# Mutating a minibinder against bacterial HU beta

The target was the beta subunit of HU, a bacterial DNA-binding transcriptional regulator.

Target sequence: MKGGKIMTKTELIDKIASGAGLSKADAARAFDATLDSIKAALKKGQKVTIVGFGTFGVTKRKARKGRNPRTGQVINIPAAKTPKFTAGKALKDAVKK

Starting binder sequence: SSIVERLQAQIDKLAGMADDNDPVVKRGISVLKALLNRLKQTKDPKRRKAIAALIIILLTPYNSIVNGGGDDQEELEDLMDDVESGDD

This is the structural model for those sequences.
Amino acid sequence: MKGGKIMTKTELIDKIASGAGLSKADAARAFDATLDSIKAALKKGQKVTIVGFGTFGVTKRKARKGRNPRTGQVINIPAAKTPKFTAGKALKDAVKK
Amino acid sequence: SSIVERLQAQIDKLAGMADDNDPVVKRGISVLKALLNRLKQTKDPKRRKAIAALIIILLTPYNSIVNGGGDDQEELEDLMDDVESGDD
């Protein structure tokens, strides 16, 4: 029994290749193209909804003020964008018991 | 129309709308075409289903980039439903 409970990228690509009857190289190219295109869409502020899975999007956080916990000095925390994933119903249903 | 014909139509539409100088989209179209050719050569129903799903998943972000979704997103959703049910 192997240790760890994390599926690696390589293991995922192997499962895609065997499941689809693709070479590992072709599965890797398709996987990388998928991730690259999702990143490109999110950079443009667009959402990506994959049917039966979920939606990739971006959450915006407003600029705010905080304090340095060591010195107490007020610091400016700039606005930021954070990627997010919201699971769809089919994915949620697949993981509940 | 068969699932292959519908997927071919979506790939052709993306290729016609895409900026020829965008290397991300060009590579994506190349991968999509290769996957569609593999689907055409695949007889096993489970593998056909998996390849079709991969094509739809890959098409989805490119449709967001070039089309903003709309009617093409609806067609991709219908295609995925038909793939899941085993329709060709």

All structures and outcomes here came from computational prediction, and real binding may differ.

## Helices 2 and 3 of the binder

The first design combined p.Ile51Ala and p.Ile65Arg in helix 3. Binder Ile51 had rested on target Ala20, while Ile65 had touched target Ala40 and Ala41 and made a backbone hydrogen bond to Lys44. What the pair did to predicted binding was weaken it greatly, so the starting sequence remained the working design. The mutant could not be placed reliably on the target. Lost hydrophobic packing was a plausible cause, though neither mutation was tested alone.

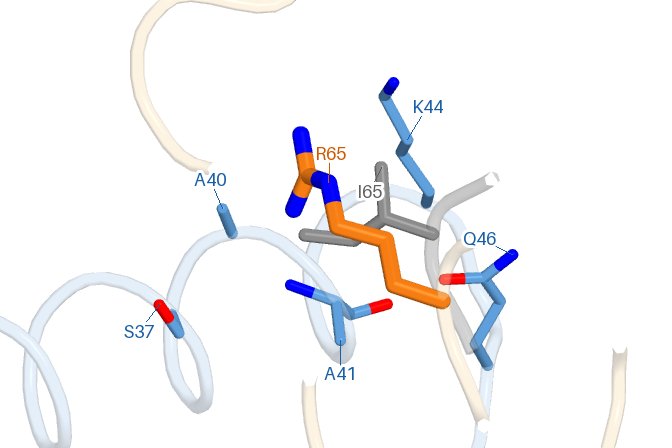
Binder mutation p.Ile65Arg, with the old side chain gray, the new one orange, and target Ser37, Ala40, Ala41, Lys44 and Gln46 blue. Throughout, dashed lines are the polar contacts of just the one model drawn; some don't hold up in repeat predictions, and the text doesn't count them.

The mutation p.Arg47Lys changed a helix 3 residue that lay against target Ala20 and Gly21. This design was predicted to bind about as tightly as the working design and was not kept. Lysine touched the same residues, probably because it offered a similar aliphatic stem.

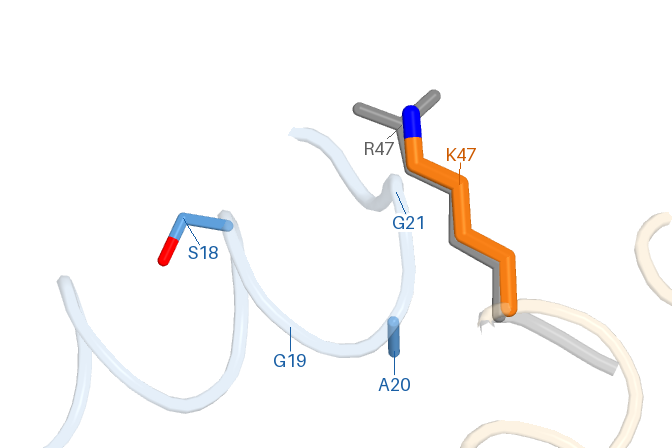
Binder p.Arg47Lys beside target Ser18, Gly19, Ala20 and Gly21.

In helix 2, p.Ala34Met lengthened a side chain that had no lasting target contact. Computed affinity afterward stood above that of the working design, and the mutation was carried forward. Met34 reached target Asp26, while binder Val31 gained target Arg29 and Ala33, and binder Leu35 gained target Ala30. The longer side chain may have helped seat the whole helix.

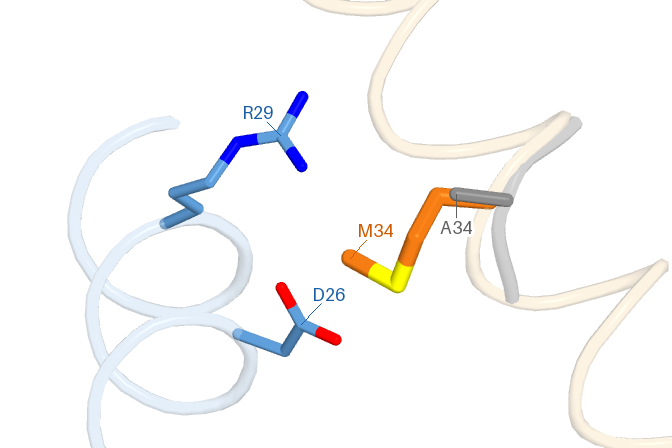
Binder p.Ala34Met with target Asp26 and Arg29.

Next, p.Arg47Leu removed the charge from the binder residue covering target Ala20 and Gly21. Its modelled effect was to leave binding much as it was, and Arg47 stayed. Leucine kept those contacts, although binder Leu35 lost target Ala30. Charge seemed to matter little here.

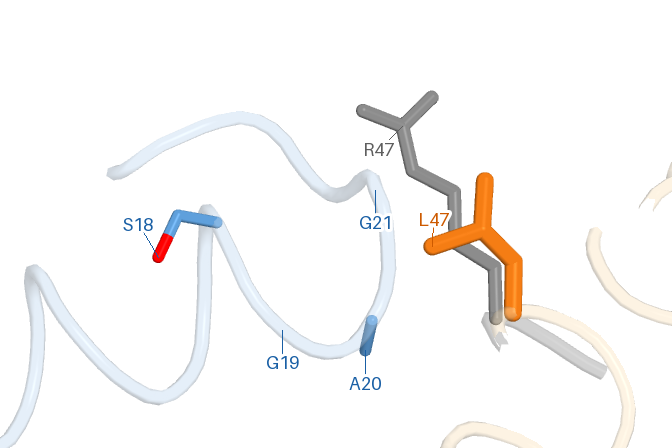
Binder p.Arg47Leu near target Ser18 through Gly21.

## The end of helix 3 and neighboring helix 4

With p.Pro61Tyr, an aromatic side chain replaced a helix 3 proline nestled against target Ser37, Ile38 and Val48. This design was predicted to bind far more loosely and was dropped. No dependable bound arrangement emerged, perhaps because tyrosine was too large for the space.

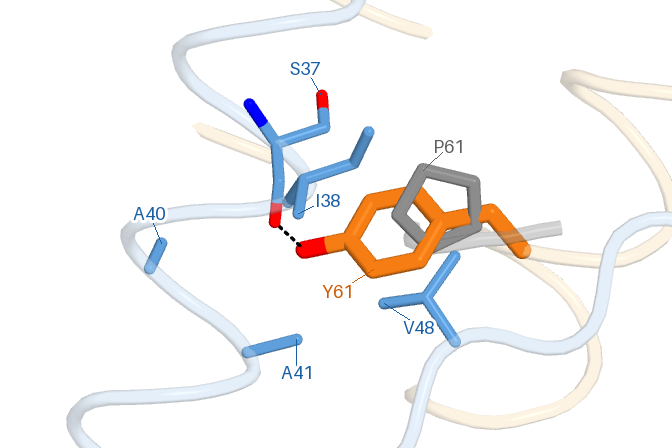
Binder p.Pro61Tyr among target Ser37, Ile38, Ala40, Ala41 and Val48.

Another design paired p.Ile65Val with p.Glu84Met. Binder Ile65 had contacted target Ser37, Ala40, Ala41 and Lys44, whereas Glu84 in helix 4 had no regular partner on the target. Expected affinity stood above that of the working design, and both mutations were kept. Val65 only grazed target Lys44, and Met84 made no stable contact. Binder Tyr62 gained a hydrogen bond to target Ser37, while binder Leu35 lost target Ala30. The smaller valine may have let helix 3 settle differently, but neither mutation could be credited alone.

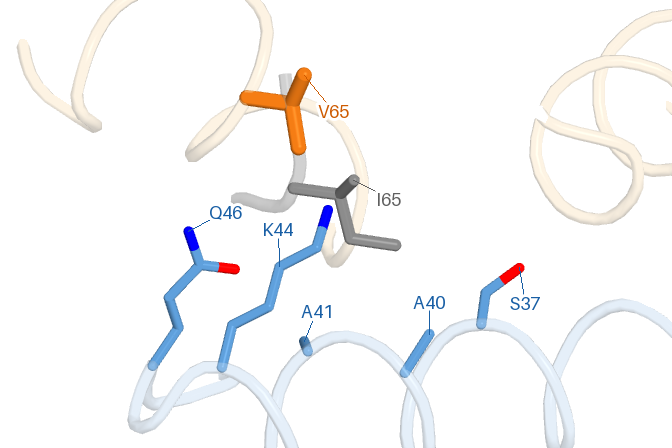
Binder p.Ile65Val with target Ser37, Ala40, Ala41, Lys44 and Gln46.

The mutation p.Glu74Arg reversed a helix 4 charge that had no persistent target contact. What it did to predicted binding was strengthen it, and it joined the working design. Arg74 also stayed clear of the target, though binder Leu35 regained target Ala30. The contacts offered no direct explanation.

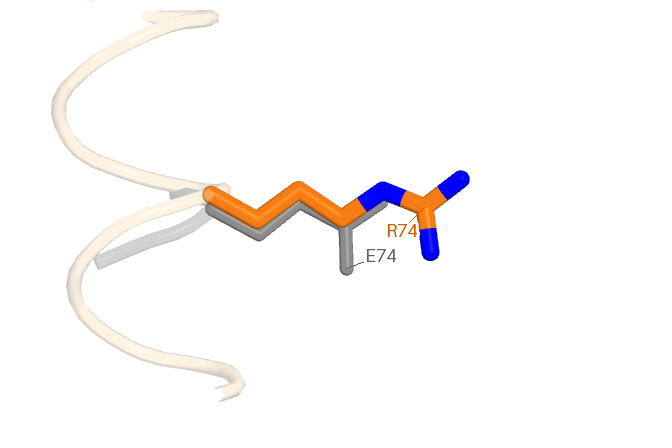
Binder p.Glu74Arg, with no target residue near enough to draw.

Back in helix 3, p.Pro61Ala removed the ring that met target Ser37, Ile38 and Val48. This design bound more loosely in the prediction and was set aside. Ala61 retained only target Ser37. Binder Arg27 lost a salt bridge to target Asp36, and binder Thr60 left target Val48. These losses apparently outweighed the new contacts of binder Val65 with target Ser37, Ala40 and Lys44 in this sequence.

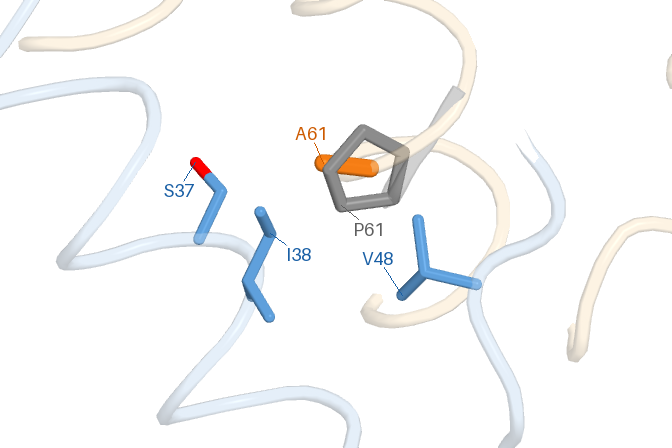
Binder p.Pro61Ala facing target Ser37, Ile38 and Val48.

## Along the target from Ala20 to Lys47

The mutation p.Arg47Lys was tried on the updated working design, where the arginine still lay on target Ala20 and Gly21. Computed affinity stood about level with that of the working design, which kept Arg47. Lysine again preserved the contacts, suggesting that arginine's guanidinium group added little.

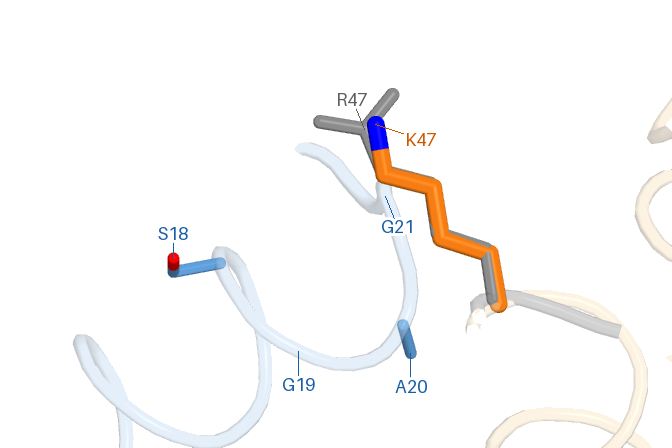
Binder p.Arg47Lys alongside target Ser18 through Gly21.

Then p.Arg27Phe came with p.Val65Leu. Binder Arg27 in helix 2 had formed a salt bridge with target Asp36, and binder Val65 had brushed target Lys44 and Gln46. Their predicted effect was to weaken binding sharply, and neither was retained. Phe27 lay on target Arg29 and Ala33, while Leu65 made contacts much like the original isoleucine's. Binder Ser30 and Thr60 lost target Arg29 and Val48, respectively, and binder Tyr62 moved its hydrogen bond from target Ser37 to the Ala33 backbone. The bulky phenyl ring may have disturbed the fit, although the mutations were not separated.

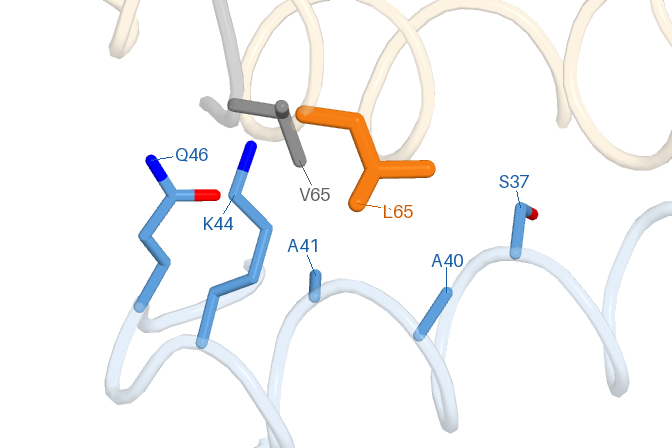
Binder p.Val65Leu beside target Ser37, Ala40, Ala41, Lys44 and Gln46.

The mutations p.Ser30Trp and p.Val31Arg enlarged neighbors in helix 2. Binder Ser30 had hydrogen-bonded to target Arg29, and binder Val31 had sat against target Arg29, Ala30 and Ala33. This design was expected to bind far more loosely and was discarded. Its position on the target was uncertain. A long, charged residue probably suited the close quarters around Val31 poorly, but the tryptophan could also have been responsible.

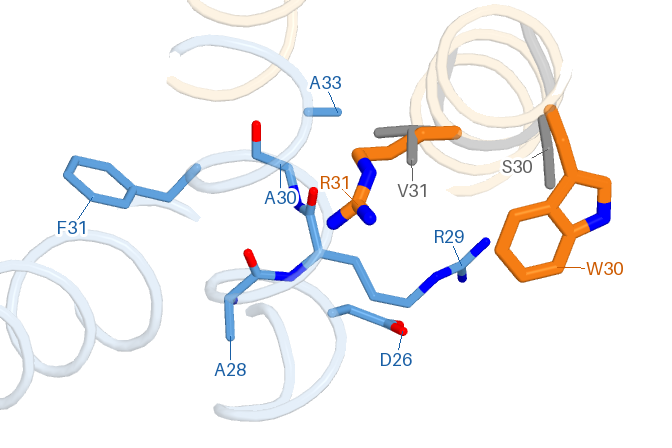
Binder p.Ser30Trp and p.Val31Arg, overlaid on the earlier design's pose, near target Asp26, Arg29, Ala30 and Ala33.

In helix 3, p.Ser64Ala took the hydroxyl from a residue in light contact with target Gln46 and Lys47. Modelled affinity stood below that of the working design, so Ser64 stayed. Alanine skimmed the same residues and target Ala41. Binder Val65 gained target Ala40, but binder Thr60 lost target Val48, and binder Tyr62 lost its hydrogen bond to target Ser37. The hydroxyl may have helped align the helix beside the target's loop.

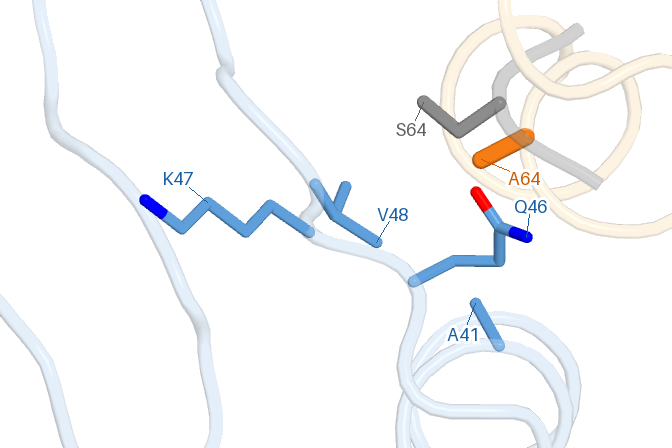
Binder p.Ser64Ala with target Ala41, Gln46, Lys47 and Val48.

The next design joined p.Arg27Val and p.Arg47Gly, replacing the binder's salt bridge partner for target Asp36 and its cover for target Ala20 and Gly21. What this did to computed binding was leave it about the same, and both arginines stayed. Val27 scarcely reached target Ala33, and Gly47 only skirted target Gly19 and Ala20. Unless opposing effects cancelled, neither arginine appeared essential.

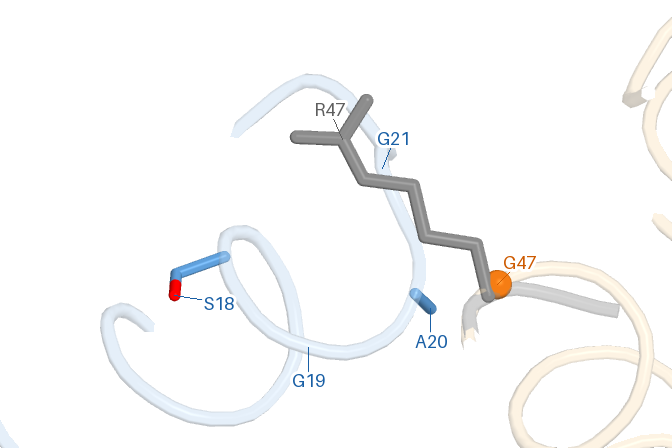
Binder p.Arg47Gly opposite target Ser18 through Gly21.

## The target strand and adjoining Val51

In helix 4, p.Glu77Arg reversed the charge of a residue leaning on target Val51. This design was predicted to bind much like the working design and was not adopted. Arg77 also leaned on target Val51, so the contact probably relied on side-chain carbons more than on charge.

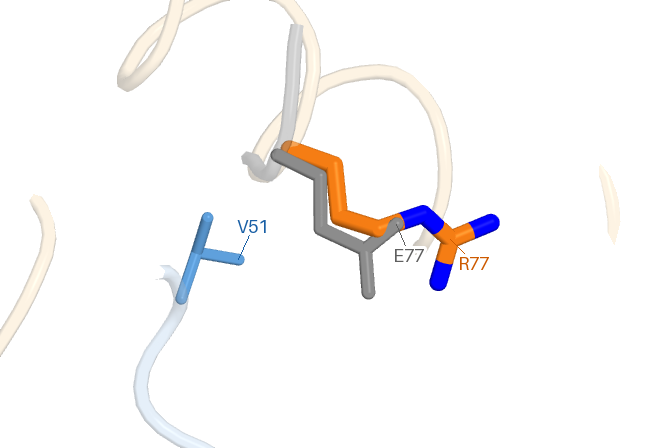
Binder p.Glu77Arg next to target Val51.

The mutation p.Thr60Tyr enlarged a helix 3 residue that touched target Val48. Predicted affinity stood far below that of the working design, and Thr60 remained. Tyr60 met target Ile50 and Val51 instead, while binder Met80 lost its hold on Val51. The ring may have crowded that part of helix 4 off the target.

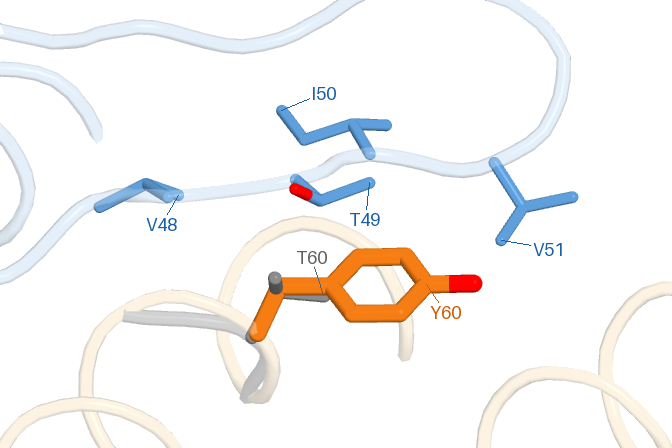
Binder p.Thr60Tyr with target Val48, Thr49, Ile50 and Val51.

## The faces of the target helices

In helix 2, p.Leu35Met changed a residue set against target Leu22 and Ala30. Its effect on modelled binding was to weaken it, so Leu35 stayed. Methionine held only target Ala30, suggesting that leucine's branched shape spanned this nonpolar patch better.

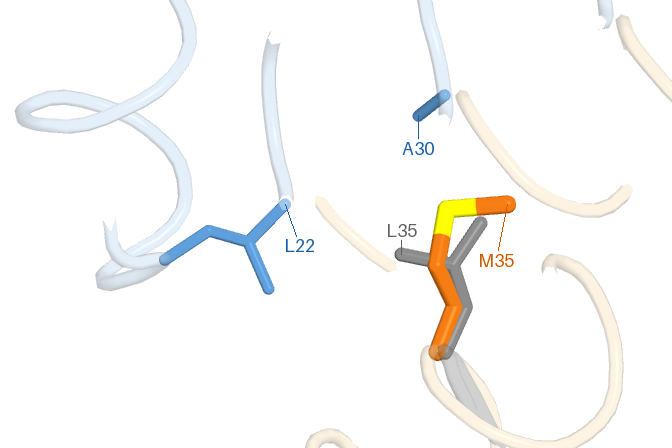
Binder p.Leu35Met near target Leu22 and Ala30.

The following design combined p.Pro61Ala and p.Tyr62Val. Binder Pro61 had touched target Ser37, Ile38 and Val48, and binder Tyr62 had both packed against and hydrogen-bonded to Ser37. This design was predicted to bind more tightly and became the working design. Ala61 kept target Ser37, which Val62 only grazed. Binder Val65 settled onto target Ser37 and Ala40 and gained a backbone hydrogen bond to Lys44, while binder Ser30 and Thr60 lost target Arg29 and Val48, respectively. Since p.Pro61Ala alone had done worse, p.Tyr62Val made the difference, at least alongside alanine. Shrinking both residues may have let helix 3 sit closer.

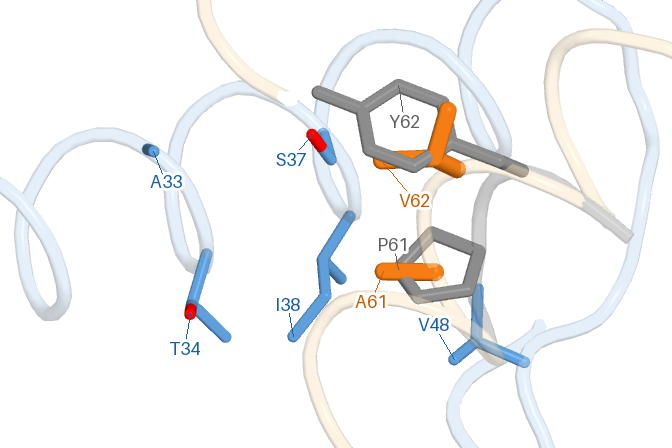
Binder p.Pro61Ala and p.Tyr62Val with target Ala33, Thr34, Ser37, Ile38 and Val48.

With p.Leu54Ile, an isomer replaced the helix 3 leucine resting on target Ile16. Expected affinity stood roughly level with that of the working design, which kept Leu54. Ile54 lightly touched target Ile16, Ala20, Leu22 and Ala30, and binder Arg38 lost its hydrogen bond to the backbone of target Gly21. Similar hydrophobic bulk apparently sufficed.

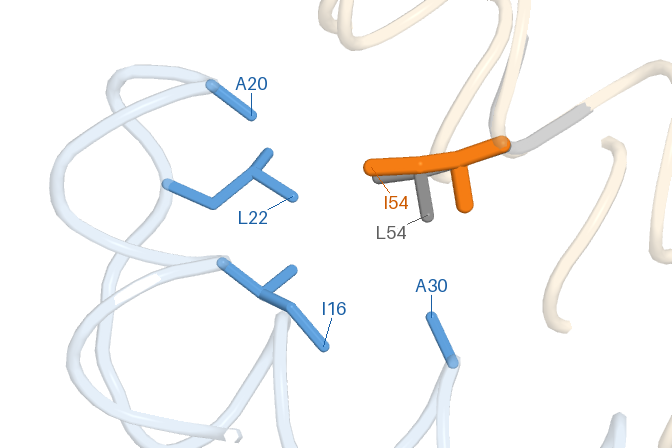
Binder p.Leu54Ile among target Ile16, Ala20, Leu22 and Ala30.

The mutation p.Val65Met lengthened the binder residue that contacted target Ser37, Ala40 and Ala41 and made a backbone hydrogen bond to Lys44. What it did to predicted binding was leave it essentially unchanged, and Val65 stayed. Methionine preserved those interactions, while binder Ser64 gained target Val48 and binder Val24 lost target Ser37. The site seemed to accept more than one nonpolar shape.

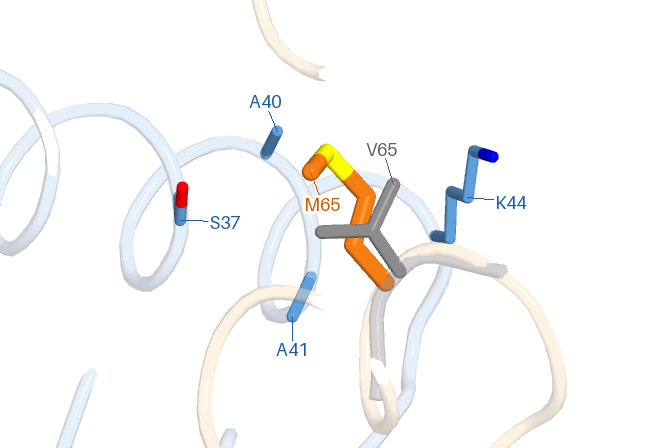
Binder p.Val65Met beside target Ser37, Ala40, Ala41 and Lys44.

## The interface as a whole

The best design carried p.Ala34Met, p.Pro61Ala, p.Tyr62Val, p.Ile65Val, p.Glu74Arg and p.Glu84Met. Its interface was modelled with confidence, and its predicted binding was far better than that of the starting design.

Final binder sequence: SSIVERLQAQIDKLAGMADDNDPVVKRGISVLKMLLNRLKQTKDPKRRKAIAALIIILLTAVNSVVNGGGDDQRELEDLMDDVMSGDD

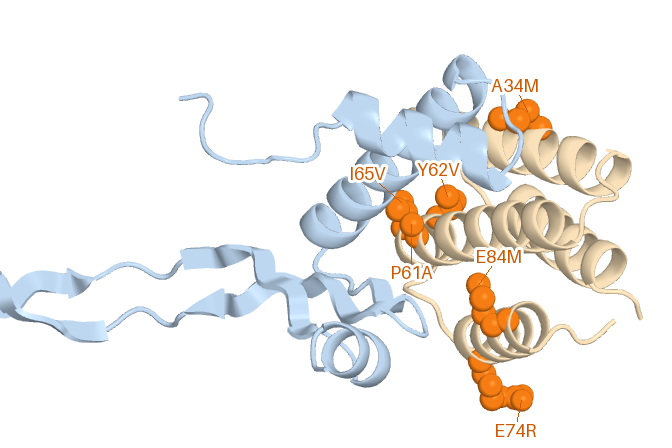
The final complex, with the target pale blue, the binder pale orange, and side chains that differ from the start as orange spheres.

The predictions favored a largely nonpolar binder face. On helix 2, that meant compact Val31 against target Arg29, Ala30 and Ala33, long Met34 reaching target Asp26, and branched Leu35 spanning target Leu22 and Ala30. On helix 3, aliphatic Ile51, Leu54, Ile57 and Leu58 covered target Ala20, Ile16, Ile50 and Ala33, respectively, though positions 57 and 58 were never varied. Near target Ser37, the predictions preferred small residues at binder positions 61 and 62 together, with serine at 64 and valine or methionine at 65. Binder Glu77 and Met80 covered target Val51, and binder Arg38, Ser64 and Gln73 hydrogen-bonded to the target backbone.

Binder positions 47 and 77 tolerated changes in charge, while Arg74 was favored without a steady target contact. The predictions argued against tyrosine at binder position 60 or 61, methionine at 35, alanine at 64, and alanine at 61 while Tyr62 remained. They also disfavored the paired mutations that brought an aromatic ring to position 27 or 30, or arginine to 31 or 65.